Researcher: A leucine partway along a helix, with a glutamine one turn away, marks this site on the phage tail assembly protein from Acidaminococcus.

The target is: MAKKELDTVQNSAAEVEENVVVLHKPLADGTDKLVLDFERINGRTLISCEKQARKLDPAITVLALSQVYQALVAGAATNLKYDEVLNLSGKDFTALCLKAQGFLLQ

The starting minibinder, of 87 residues, is: SEEEIIRILLKIYARIMKLLEKAAKNPEKREKYLEEARRLKEELREIARENGEEKLYRQIMRSARFVIRYYFGDEAEEVEEEVGVNQ

How do they meet?

Modeller: All structures and binding effects here are predictions, so experiments might show something different. On binder helix 1, L10 and Y13 lie against target L65 and L105, with L10 also reaching V62. On helix 3, V67 and Y70 cover that central leucine, target L98, while Q59 and S63 hydrogen-bond to target T61 and Q101, respectively.

Researcher: Each round mutates the parent, our best binder so far. What does Y70H do?

Modeller: It is predicted to be tolerated, with no gain, so the parent stays. Histidine covers target T94, A95 and L98 as tyrosine does, suggesting that a smaller ring suffices.

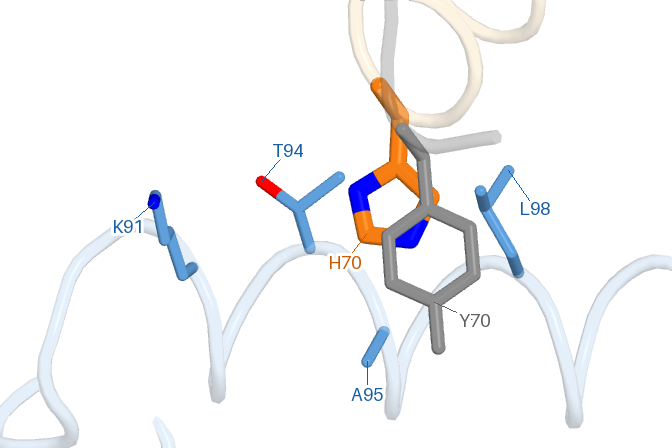
Y70H beside target K91, T94, A95 and L98, with the old side chain gray, the new one orange and target residues blue. Only one of the repeated predictions is pictured each time, with dashes for its possible hydrogen bonds; the description keeps to bonds found in a majority of the models.

Researcher: What about I6V and L10Y in helix 1, with S63I?

Modeller: That set is expected to hurt badly. No reliable pose emerges, so the new contacts are unknown. Tyrosine may crowd the leucine's hydrophobic patch, and isoleucine cannot make serine's hydrogen bond to target Q101.

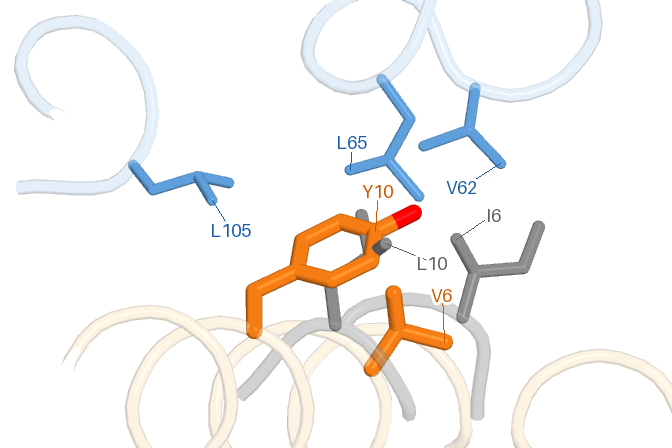
L10Y and I6V with target V62, L65 and L105.

Researcher: And A14H, further along helix 1?

Modeller: This mutation is predicted to be advantageous and enters the parent. Alanine only grazes target L105, whereas histidine rests against both L105 and Q106, probably filling unused space. Binder Y13 also gains a hydrogen bond to target Q101, and binder F66 reaches target L98.

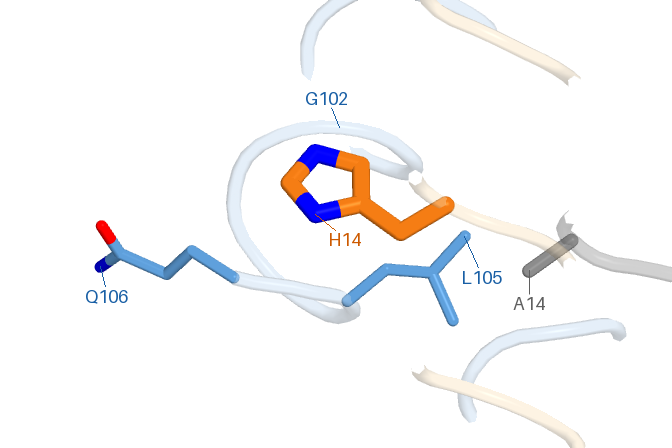
A14H near target G102, L105 and Q106.

Researcher: How do L10D and Y70F fare together?

Modeller: They are predicted to be severely damaging. The binder adopts a different pose, with aspartate hydrogen-bonding to target Q67 and phenylalanine taking over target V62 and L105. A charge is plausibly unwelcome on the nonpolar surface that binder L10 covers.

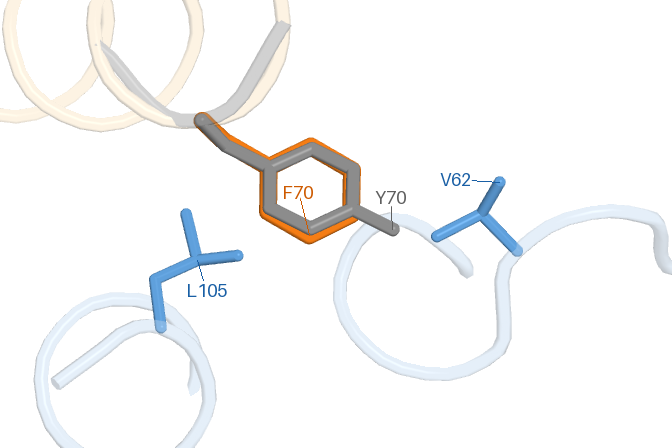
Y70F by target V62 and L105, with the old binder overlaid on the new pose.

Researcher: Suppose helix 3 takes S63N and Y70Q.

Modeller: The pair is expected to help, and both carry forward. As the pose shifts, binder position 63 trades its hydrogen bond to target Q101 for one to the backbone of target L65, and packs there too. Glutamine meets target G90 and T94, where tyrosine spans K91, T94, A95 and L98. Binder H14 now bonds to target Q101, and binder R7 to the backbone of target L105. These bonds may explain the gain, but neither mutation can be credited alone.

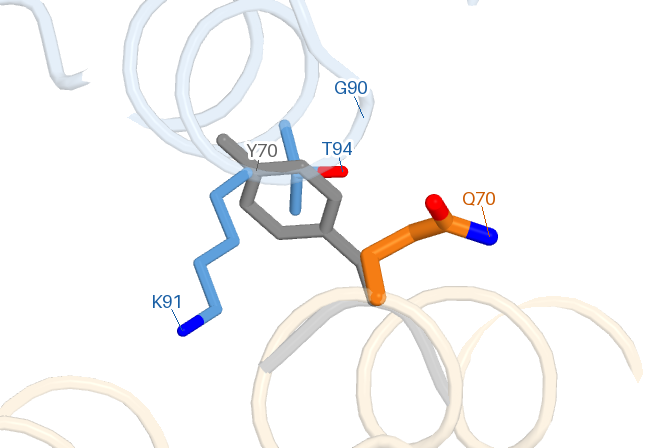
Y70Q by target G90, K91 and T94, with the old binder overlaid on the new pose.

Researcher: What happens with V67Y, also in helix 3?

Modeller: It is expected to hurt. Tyrosine keeps valine's contact with target T94 and adds L98, so the contacts alone don't explain the loss.

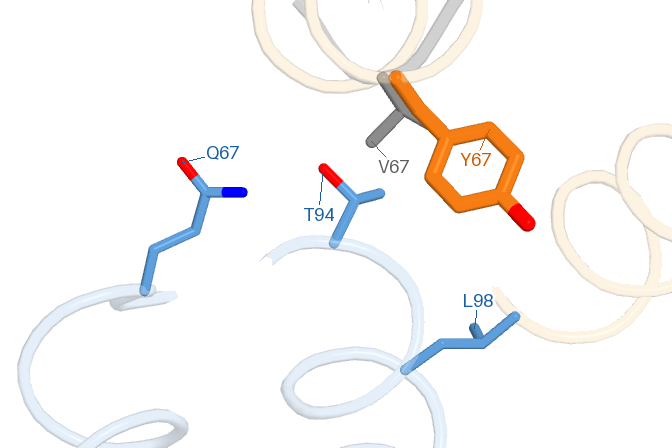
V67Y among target Q67, T94 and L98.

Researcher: And E21Q in helix 1, with Q59E and I60F in helix 3?

Modeller: Together they are predicted to be advantageous, giving a new parent. Each keeps its partners: position 21 touches target L98, 59 hydrogen-bonds to target T61, and both 59 and 60 lean on target L65. Phenylalanine might cover that leucine better, but the cause is unclear, especially as binder N63 loses its bond to the target backbone.

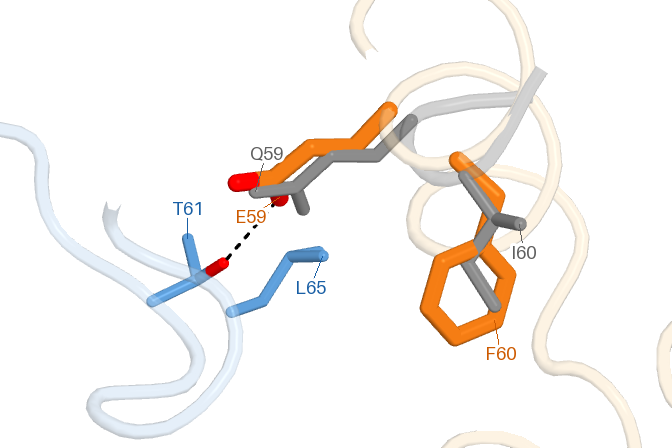
Q59E and I60F beside target T61 and L65.

Researcher: What does Q21I do to that parent?

Modeller: It is expected to hurt greatly. Glutamine lies against target L98, which isoleucine scarcely reaches, and binder K18 loses that leucine too. Since glutamate also makes the contact, reach may matter more here than hydrophobicity.

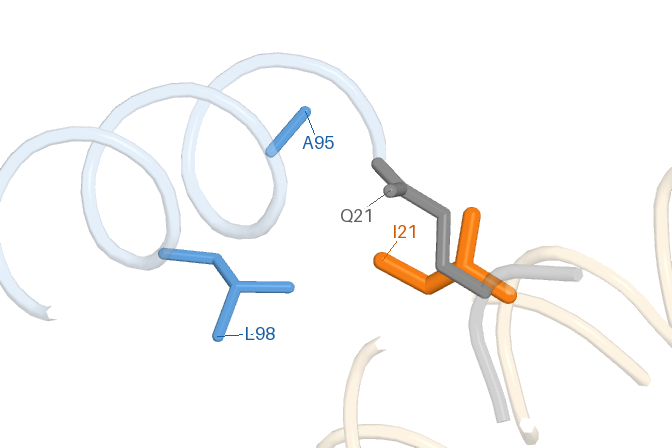
Q21I near target A95 and L98.

Researcher: What if Y13T accompanies Q21I?

Modeller: The combination is predicted to be damaging, though less so than Q21I alone. Threonine replaces tyrosine's packing against target L65 and Q101 with a hydrogen bond to Q101, while isoleucine still only brushes target L98. Binder H14 switches its bonding from target Q101 to the backbone of L98 and G102, perhaps compensating in part.

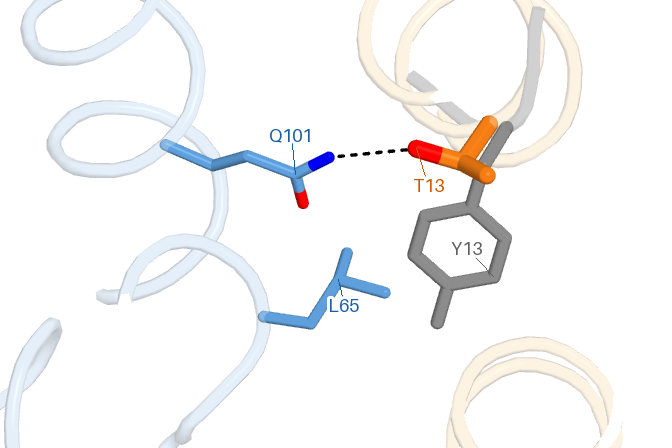
Y13T with target L65 and Q101.

Researcher: How about K18W in helix 1 and Y71S in helix 3?

Modeller: These are predicted to be highly damaging. Tryptophan abandons lysine's partner, target L98, for target E17, outside the site. Serine hardly reaches target T94, where tyrosine sits snugly. Either loss could be responsible.

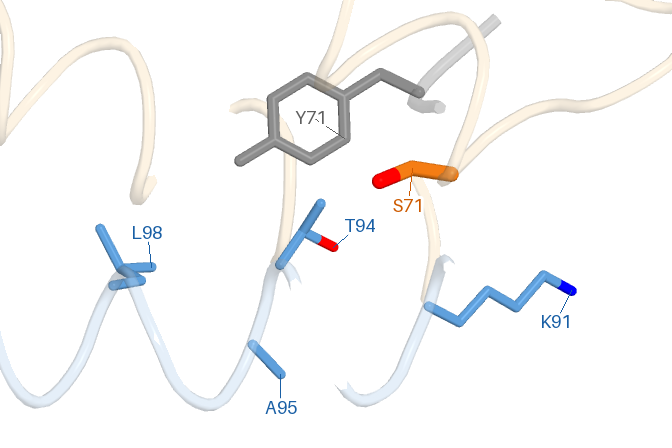
Y71S near target K91, T94, A95 and L98.

Researcher: And Y13F by itself?

Modeller: It is predicted to be tolerated, without displacing the parent. The ring stays on target L65 but loses Q101, suggesting that the hydroxyl is dispensable.

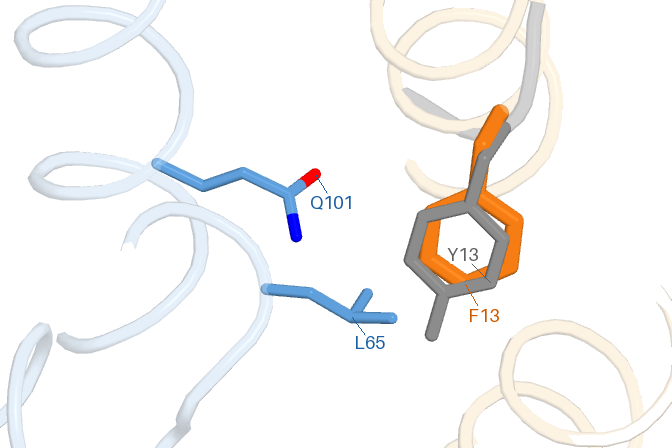
Y13F beside target L65 and Q101.

Researcher: This round combines R7I in helix 1 with E59M and F66Y in helix 3. What follows?

Modeller: They are expected to hurt considerably. Isoleucine forfeits arginine's hydrogen bonds to the backbone of target L105 and Q106, and methionine loses glutamate's bond to target T61. Tyrosine retains phenylalanine's contact with target Q67 but not F93. The blame could fall on any of these changes.

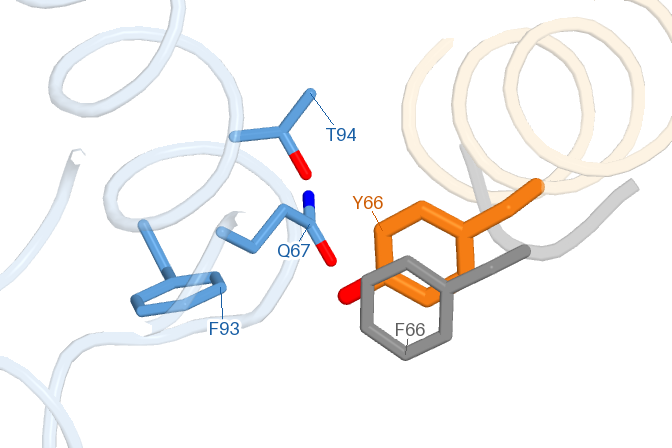
F66Y among target Q67, F93 and T94.

Researcher: How does V67Y fare on the current parent?

Modeller: Here it is predicted to be severely damaging. Either side chain touches target T94, but with tyrosine, binder I6 and L56 come away from target V62. Given both results for this mutation, the bulky ring may disturb how the helices settle.

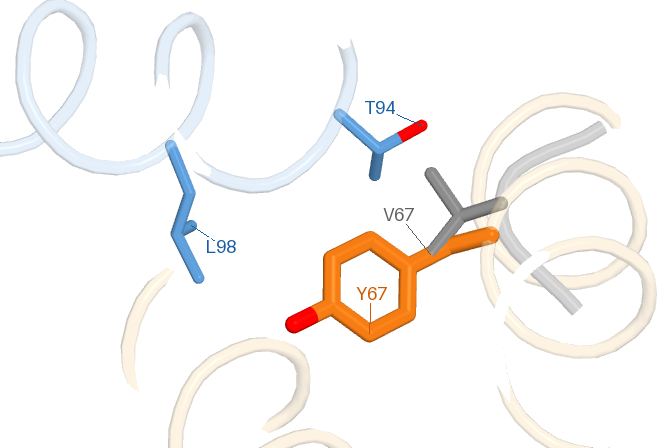
V67Y next to target T94 and L98.

Researcher: What about H14A and N63S, restoring two starting residues?

Modeller: Reverting them is expected to hurt. Histidine contacts target L98, Q101, G102 and L105, while alanine merely skims L105. Serine regains its bond to target Q101 in a shifted pose, apparently without making up the difference. That agrees with the earlier result for A14H alone.

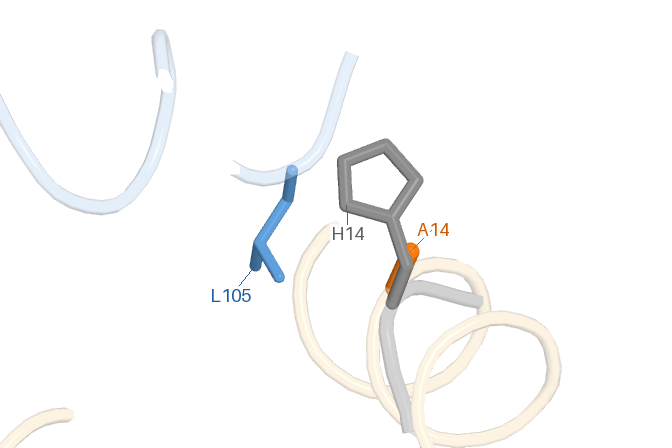
H14A by target L105, with the old binder overlaid on the new pose.

Researcher: And F66Q?

Modeller: That mutation is predicted to be very damaging. Phenylalanine nestles against target Q67 and F93, whereas glutamine moves to T94 and the pose shifts. The nonpolar ring probably helps hold helix 3 in register.

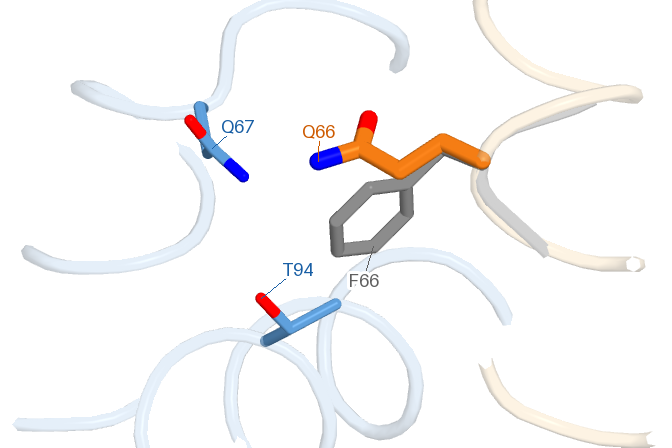
F66Q by target Q67 and T94, with the old binder overlaid on the new pose.

Researcher: Suppose helix 1 takes I6D, R7M and L10F.

Modeller: The trio is expected to hurt badly. Aspartate gives up isoleucine's contact with target V62, and methionine cannot supply arginine's hydrogen bonds to the target backbone. Phenylalanine adds target A64 and L65 to leucine's V62 and L105, but this wider coverage does not rescue the set.

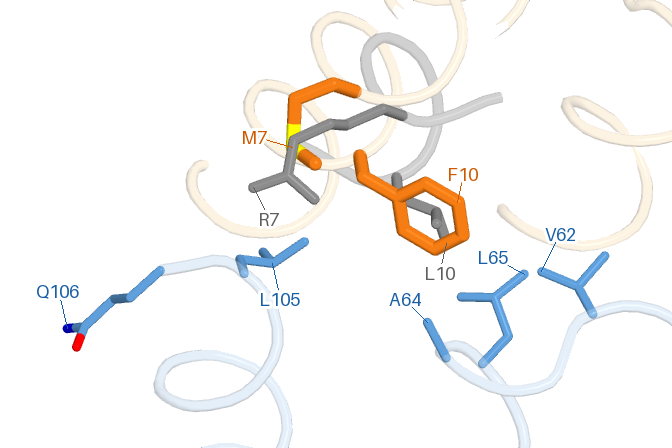
L10F and R7M with target V62, A64, L65, L105 and Q106.

Researcher: What does Q70L do?

Modeller: It is predicted to be strongly damaging. Leucine keeps target G90 but exchanges T94 for K91. Along helix 3, binder L56, E59 and F66 lose interactions with target V62, T61 and Q67, respectively. A branched, nonpolar side chain may sit poorly at this fairly polar edge.

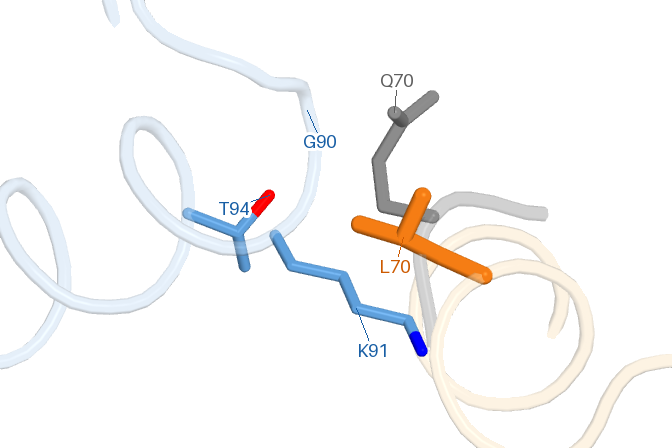
Q70L beside target G90, K91 and T94.

Researcher: And L10Q in helix 1 with L56W in helix 3?

Modeller: This pair is expected to hurt substantially. Glutamine holds target L105 but lets go of V62, which tryptophan touches just as binder L56 does. The pose shifts, and binder H14 slips off target L98. Added polarity, added bulk or both could be the cause.

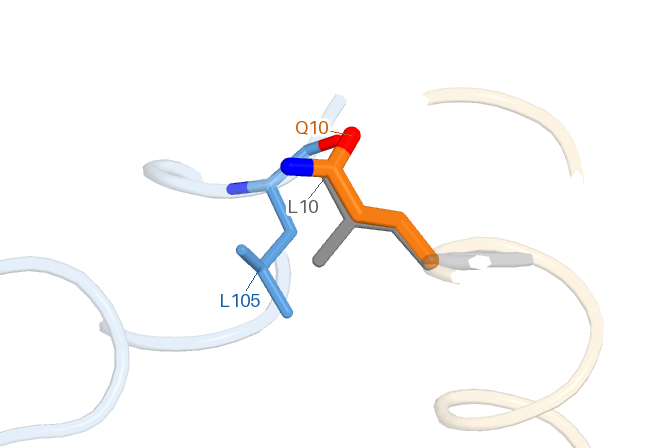
L10Q by target L105, with the old binder overlaid on the new pose.

Researcher: Which design comes out best overall?

Modeller: The parent carrying A14H, E21Q, Q59E, I60F, S63N and Y70Q is predicted to be far better than the start, with a confidently modelled interface.

Its sequence is: SEEEIIRILLKIYHRIMKLLQKAAKNPEKREKYLEEARRLKEELREIARENGEEKLYREFMRNARFVIRQYFGDEAEEVEEEVGVNQ

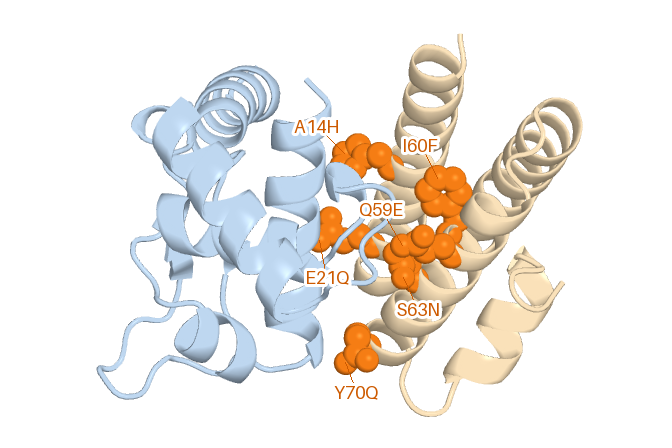
The final complex, with the target pale blue, the binder pale orange and side chains that differ from the start as orange spheres.

Researcher: So what does this target want from a binder?

Modeller: On helix 1, the predictions favor histidine at 14, packing between target L98 and L105 and bonding to Q101. They also favor a long polar side chain at 21 to reach target L98, and accept tyrosine or phenylalanine at 13. On helix 3, they prefer phenylalanine at 66 against target F93, with compact valine at 67 and glutamine at 70 by target T94.

With less certainty, since these positions change only in groups, they favor aliphatic residues at 6, 10 and 56 around target V62, arginine at 7 for the target backbone, and glutamate at 59 for target T61. The same goes for binder K18, F60 and Y71 against target L98, L65 and T94, respectively. They disfavor tyrosine at 67, isoleucine at 21, leucine at 70, glutamine at 66 and, probably, polar or charged residues at 10.